A binder at this site on the Pseudomonas DUF2513 domain-containing protein faced two kinds of chemistry at once. Helices offered small and aliphatic side chains alongside polar ones, while a neighbouring loop mixed acidic residues with phenylalanine, proline and histidines. The binder, a nanobody, had to cover greasy surface without leaving charges or backbone groups short of partners.

Target sequence: MEIDWQLSRTILSALNELVPATRRDIDSGGLHNELKARGVKLGLTAHYLLTVDYLVKEGYINSAGAVGEEDGFPHPHHLMSGLTQTGKDKLKSLHN

Starting nanobody: EVQLVESGGGLVQAGGSLRLSCVASGIDIEDAALAWYRQPPGNERDWVATIIDESTYYADSVKGRFTVSRDNAKNTLYLQMNSLEPEDTATYYCWDHLNRIWGQGTLVTVSS

Structure prediction before any mutation:
């Protein structure tokens, strides 16, 4: 899969801000809603969910596991507790 | 506030057809990741069908008989159920995957 690094940077940046500021985990849907409220154009919903899943599986995002009903959806919905150190390093590299 | 309200359930004879509706408020259904689930009497809730973006997915038990669709202008999700069988008897629920919200359900009873 060719990763959307513009979307990935947006997701990582928002998580790195929101989770520490609120002291609360955020799920895939909650982050989607927050980014939409900020005016971010997220594109296809399946692409967004797949991108979050990729960032979790590659070790950039700490996931507490899937949330809600997972049957019948092609892309997992994650509860996210922030960035890993690898995720923080990746976010810094994406600014360059 | 996000709300999902199902309707269209009722009593139908085996072999018949029924269309369920799920009216959404507080979200744009075009952007949503939506599904139908059903709970047969005395059993767990089972996945039925999913629509996300322009893609649809179905449980094996309903393929070819059920069709999920939406009308963005009416902010409404539909489930067209054809060739109904008694084992389709269940309370049918609409689910919003992004907001993790259930509707209240609509009962479908298929008589033999």
């Amino acid at each position: 899969m060719e990763i959307d690094w513009q979307l990935s940077r947006t997701i990582l940046s928002a998580l790195n801000e929101l989770v520490p500021a609120t002291r609360r985990d955020i799920d895939s849907g909650g982050l989607h809603n927050e980014l939409k409220a900020r005016g971010v154009k997220l594109g296809l919903t399946a692409h967004y969910l797949l991108t979050v899943d990729y960032l979790v599986k590659e070790g950039y995002i700490n996931s507490a596991g899937a949330v809600g009903e997972e049957d019948g959806f092609p892309h997992p919905h994650h509860l996210m507790s922030g960035l890993t150190q690898t995720g923080k390093d990746k976010l810094k590299s994406l600014h360059n | 506030e996000v709300q999902l309200v199902e309707s269209g359930g009722g009593l139908v004879q085996a072999g018949g057809s029924l269309r369920l509706s799920c009216v959404a408020s507080g979200i744009d259904i075009e952007d949503a990741a939506l599904a139908w689930y059903r709970q047969p009497p005395g059993n767990e809730r089972d996945w039925v069908a999913t629509i996300i973006d322009e893609s649809t997915y179905y449980a094996d038990s309903v393929k070819g008989r059920f069709t999920v669709s939406r009308d963005n202008a009416k902010n409404t999700l539909y489930l067209q159920m054809n060739s109904l069988e008694p084992e389709d008897t269940a309370t049918y629920y609409c689910w919003d995957h992004l907001n993790r919200i259930w509707g209240q359900g609509t009962l479908v009873t298929v008589s033999s």

Residues are numbered sequentially along each chain rather than by an antibody scheme, and all mutations were in the nanobody. Every structure and every mutation's effect came from computational prediction, not from measurement. The starting design served as the first lead.

## Round 1

The combination A33V, L34T, I52L and R100S underperformed the starting design in silico. In CDR1, Val33 settled against the target's Phe73, which alanine had only grazed, while Thr34 made no lasting contact. In CDR2, Leu52 kept isoleucine's contacts with the target's Thr45 and Ala46. In CDR3, serine gave up Arg100's packing against the target's Val67 and His77, a plausible but unisolated cost of shortening that side chain.

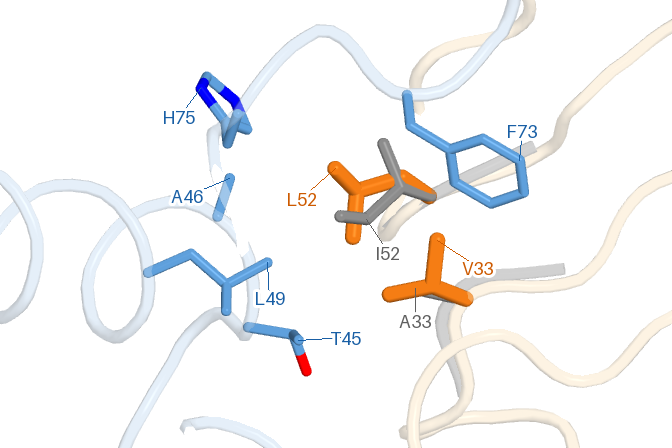
I52L and A33V near the target's Thr45, Ala46 and Phe73, with old side chains gray, new ones orange and target residues blue. Each close-up shows one of several predicted models, with close polar atoms joined by dashes; the text counts only contacts that most of the models share.

## Round 2

Together, D31T, A33F, D53Y and L98H were predicted to be very harmful, and no reliable binding mode emerged. Asp31 had formed a salt bridge with the target's Lys36, and Asp53 had hydrogen-bonded to the backbone of its Thr45 and Ala46. Removing both carboxylates while adding rings at positions 33, 53 and 98 offered several possible causes.

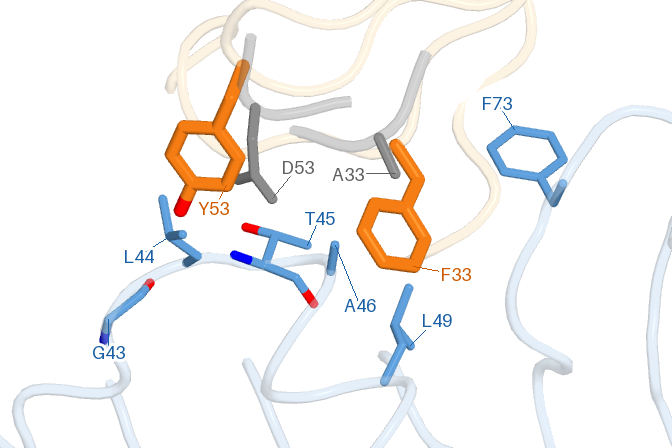
D53Y and A33F laid onto the earlier pose, near the target's Leu44, Thr45, Ala46 and Phe73.

## Round 3

With I52L, S55R and H97L, the nanobody underperformed the current lead by a wide margin in silico. Its pose shifted: Leu52 left the target's Thr45 and Ala46 for Phe73 and Pro76, and Leu97 lost histidine's packing on Phe73. Arg55, like the serine before it, found no steady partner. The salt bridge from Asp31 to the target's Lys36 also broke, so the disturbance reached beyond the mutated sites.

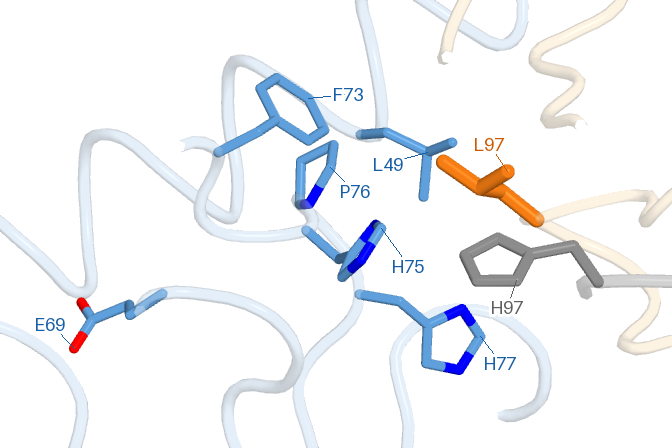
H97L beside the target's Phe73, Pro76 and His77.

## Round 4

D31N, I52L, D53H and Y57F were predicted to be strongly harmful as a set. The complex could not be modelled with confidence, so only the old contacts offered clues. Asparagine lacked the charge that Asp31 had paired with the target's Lys36, and histidine put a ring where Asp53 had met the target's backbone.

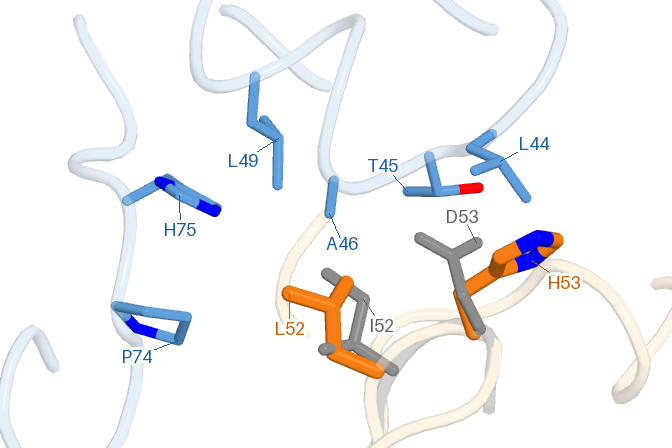
D53H and I52L laid onto the earlier pose, near the target's Leu44, Thr45 and Ala46.

## Round 5

A variant carrying A33L, I52Y and R100V underperformed badly in silico and had no dependable pose. Ala33 and Ile52 had both been near the target's Thr45, so enlarging them together may have crowded that helix. Valine also lacked the reach with which Arg100 had touched the target's Val67 and His77.

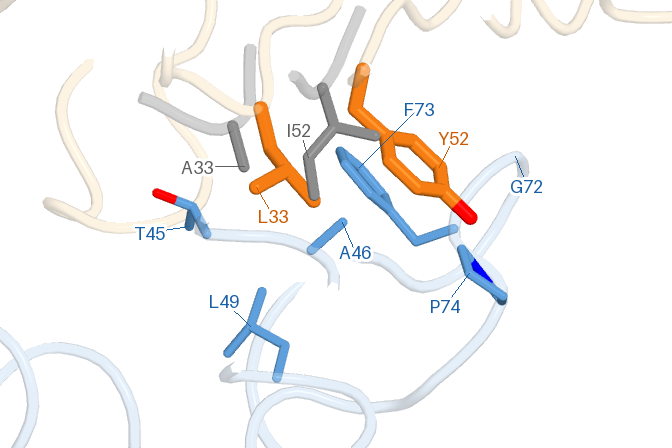
I52Y and A33L near the target's Thr45, Ala46 and Phe73.

## Round 6

The mutations A33V, T50L and D53S were jointly predicted to be very harmful. Val33 leaned on the target's Thr45 and Leu50 on its Phe73 and Pro74, but leucine could not reproduce Thr50's hydrogen bond to the Gly72 backbone. Ser53 only brushed the target's Leu44, Thr45 and Ala46, losing aspartate's hydrogen bonds. The added nonpolar contact apparently did not repay those polar losses.

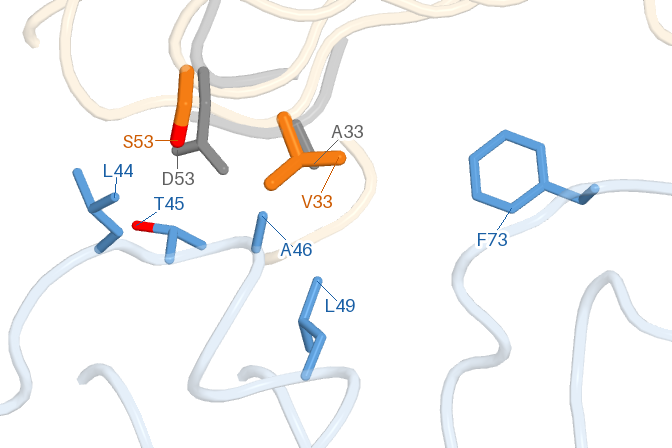
D53S and A33V near the target's Leu44, Thr45, Ala46 and Phe73.

## Round 7

On its own, A32D outperformed the starting design in silico and became the current lead. Neither alanine nor aspartate at this CDR1 position touched the target steadily, although the adjacent Asp31 gained packing against the target's Lys36. Extra negative charge near that lysine, or a change in loop shape, may have helped, but direct contacts did not explain the gain.

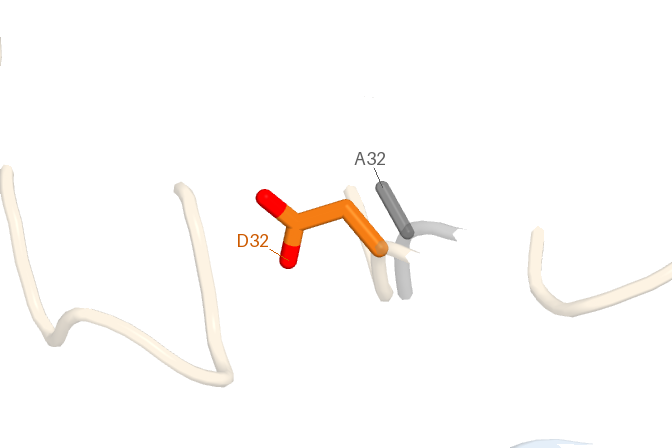
A32D, with no target residue close enough to be drawn.

## Round 8

Adding D31T, L34M, H97L and L98F was predicted to be harmful. Thr31 replaced the salt bridge to the target's Lys36 with a hydrogen bond, and Met34 made no steady contact. Leu97 still rested on the target's Phe73 and His77 but lost histidine's hydrogen bond to Glu70, while Phe98 covered the same residues as leucine. Weaker polar pairing was a likely contributor.

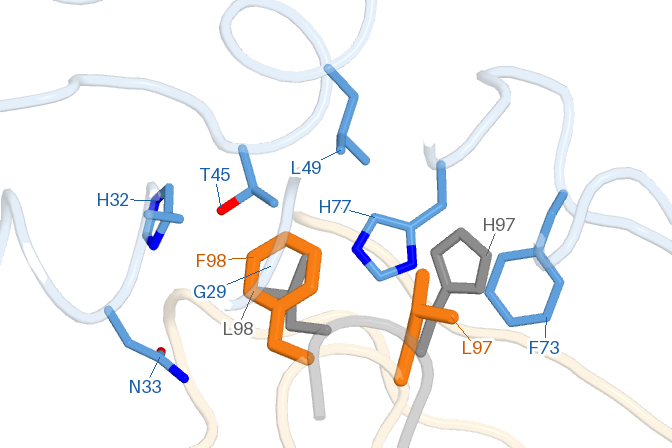
L98F and H97L near the target's His32, Thr45, Leu49, Phe73 and His77.

## Round 9

In silico, D31N, T50Y, W95F and L98Y greatly underperformed the current lead, yielding no trustworthy pose. Thr50 had hydrogen-bonded to the target's Gly72 backbone, and Leu98 had lain against its Gly29, His32, Thr45 and Leu49. Tyrosine may have been too large in either spot. The variant also removed Asp31's charge and shrank Trp95, which had contacted the target's Glu70 and Phe73.

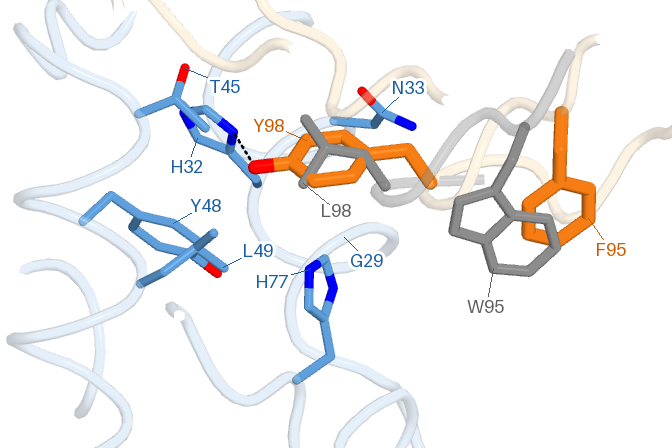
L98Y and W95F near the target's Gly29, His32, Leu49 and His77.

## Round 10

Y57I, H97R, L98M and N99Y were together predicted to be helpful, and all were carried forward. Arg97 turned histidine's hydrogen bond with the target's Glu70 into a salt bridge, kept the packing on Phe73 and His77, and hydrogen-bonded to the His75 backbone. Its long, positive side chain looked well matched to this acidic, ring-rich loop.

Met98 retained most of leucine's packing and added a backbone hydrogen bond to the target's Asn33, on which Tyr99 now rested in place of Asn99's hydrogen bond. Ile57 made firmer contact with the target's Pro74, and Asp32 gained a salt bridge to its Lys36. No single mutation could be credited.

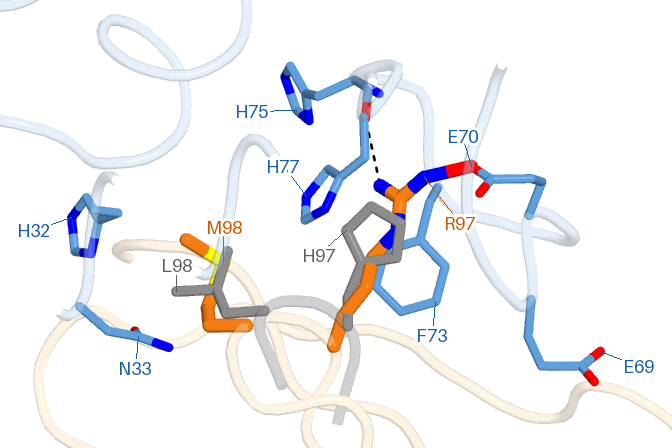
L98M and H97R near the target's His32, Asn33, Glu70, Phe73 and His75.

## Round 11

The set I52L, R97Y, M98F and Y99N underperformed severely in silico. Tyr97 hydrogen-bonded to the target's Asp71 backbone but gave up arginine's contacts with Glu70, His75 and His77. Leu52 and Phe98 both reached the target's Leu49, and Asn99 regained its hydrogen bond to Asn33. Meanwhile, Ala35 and Thr50 came away from the target's Phe73, suggesting a looser hold on the loop.

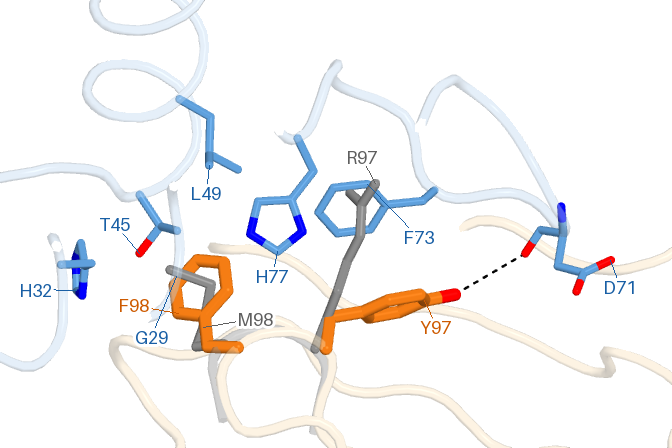
M98F and R97Y near the target's His32, Leu49, Asp71 and Phe73.

## Round 12

R97N alone was predicted to be harmless, with about the same result as the current lead, which kept its arginine. Asn97 lost the salt bridge to the target's Glu70 but still packed on Phe73 and hydrogen-bonded to His77. This suggested that the charge was dispensable and that a smaller polar side chain could serve.

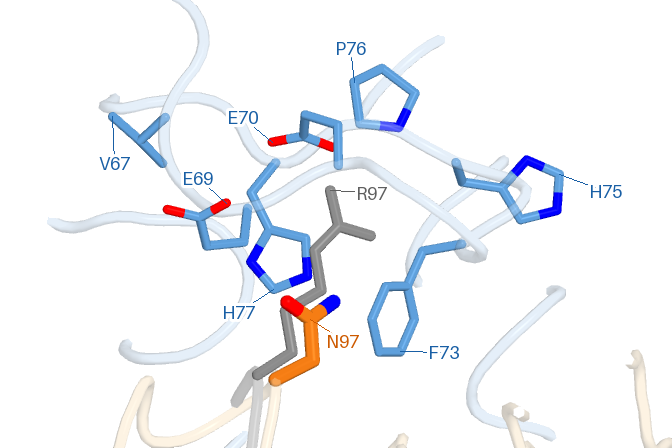
R97N near the target's Glu70, Phe73 and His77.

## Round 13

Combining A33F, I57Y, R97L and M98L was predicted to be highly harmful, with no credible pose. Tyr57 and Leu98 had both belonged to earlier leads, which made the other mutations likelier suspects. Phenylalanine added bulk where Ala33 already touched the target's Phe73, and leucine removed Arg97's polar group.

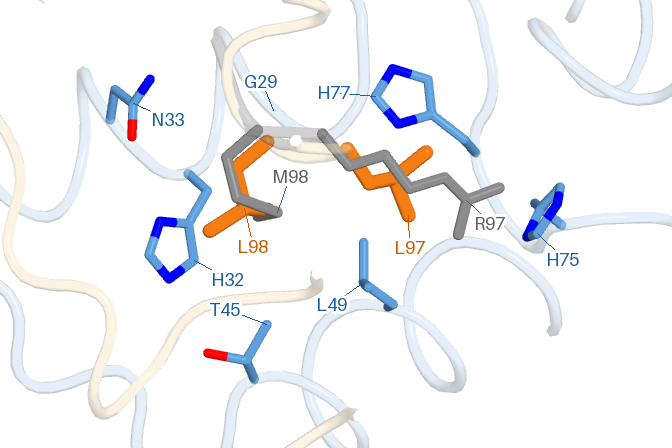
M98L and R97L near the target's His32, Asn33, His75 and His77.

## Round 14

A35L, D53Y and Y99T left the nanobody underperforming heavily in silico, without a confident placement on the target. Ala35 had already been in contact with the target's Phe73, perhaps leaving little room for leucine. Tyrosine displaced Asp53's hydrogen-bonding carboxylate, and threonine removed the Tyr99 ring from the target's Asn33.

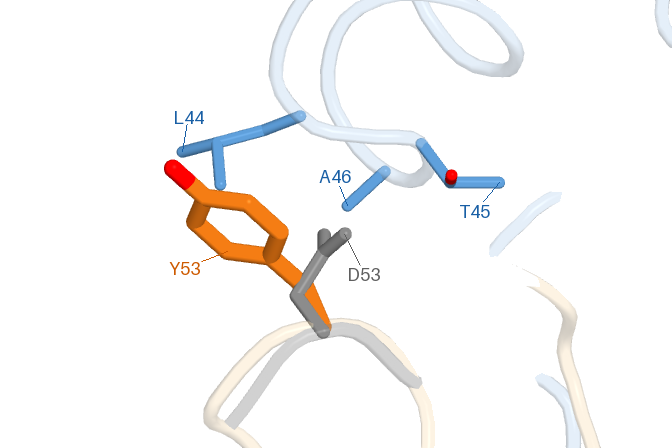
D53Y laid onto the earlier pose, beside the target's Leu44, Thr45 and Ala46.

## Round 15

With D31E, A33V and I52V, the design outperformed the current lead in silico and replaced it. Glu31 kept the backbone hydrogen bond to the target's Thr45. Val52 still covered the target's Thr45 and Ala46 and exchanged His75 for Phe73, whereas Val33 lost alanine's packing on Phe73 and made only glancing contacts.

Elsewhere, Trp47 and Thr50 gained hydrogen bonds to the target's Asp71 backbone and Tyr37 to its Glu70 backbone, while Thr50 released Gly72 and Phe73. The benefit may have come from this reseating of the loop, though its cause was not isolated.

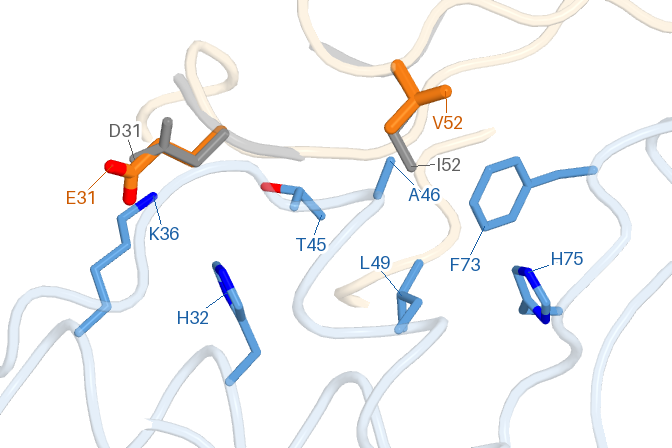
I52V and D31E near the target's Lys36, Thr45, Ala46 and Phe73.

## Round 16

The single mutation D53F was predicted to be very harmful and left no reliable pose. Asp53 had packed on the target's Leu44 and Thr45 and hydrogen-bonded to the backbone of Thr45 and Ala46. Phenylalanine's side chain could not make those bonds. Since serine had also lost them, in another much poorer variant, the missing bonds seemed a more general explanation than bulk.

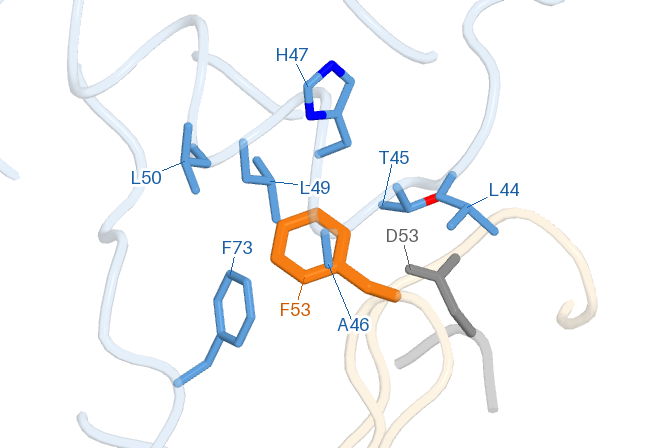
D53F laid onto the earlier pose, beside the target's Leu44, Thr45 and Ala46.

## The resulting design

The best design came from round 15 and carried D31E, A32D, A33V, I52V, Y57I, H97R, L98M and N99Y. It far outperformed the start in silico, with a confidently predicted interface.

Final nanobody: EVQLVESGGGLVQAGGSLRLSCVASGIDIEEDVLAWYRQPPGNERDWVATIVDESTIYADSVKGRFTVSRDNAKNTLYLQMNSLEPEDTATYYCWDRMYRIWGQGTLVTVSS

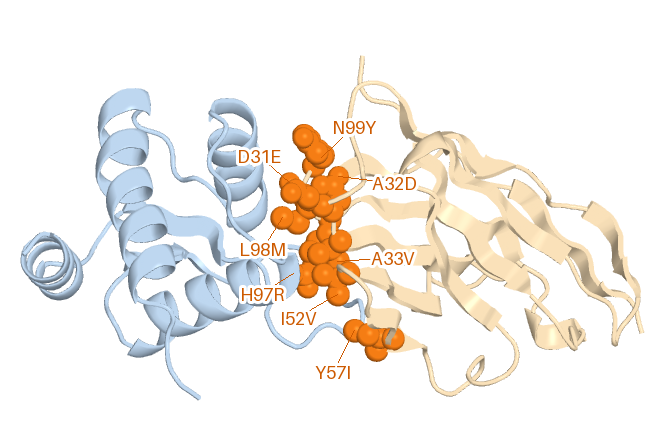
The final complex, with the target pale blue, the nanobody pale orange and side chains that differ from the start as orange spheres.

## What the target wants

The predictions favored aspartate at nanobody position 53, hydrogen-bonded to the backbone of the target's Thr45 and Ala46, with valine or isoleucine beside it at 52. They also favored acidic residues at 31 and 32, near the target's Lys36, although only the change at 32 was tested alone.

Along the target's acidic loop, the preferred design placed Tyr37, Trp47 and Thr50 against the backbone and gathered Val52, Ile57 and Arg97 around the target's Phe73. Position 97 accepted arginine or asparagine, and Arg100 persisted, ending in a salt bridge with the target's Asp27. Methionine or leucine at 98 covered the target's Gly29, His32 and Thr45.

The clearest thing to avoid was phenylalanine at 53, and every other replacement there also accompanied a large predicted loss. Side chains larger than valine at 33, leucine or tyrosine at 50, 52 or 97, and rings at 98 appeared only in poorer variants, but always alongside other mutations, so those warnings remained tentative.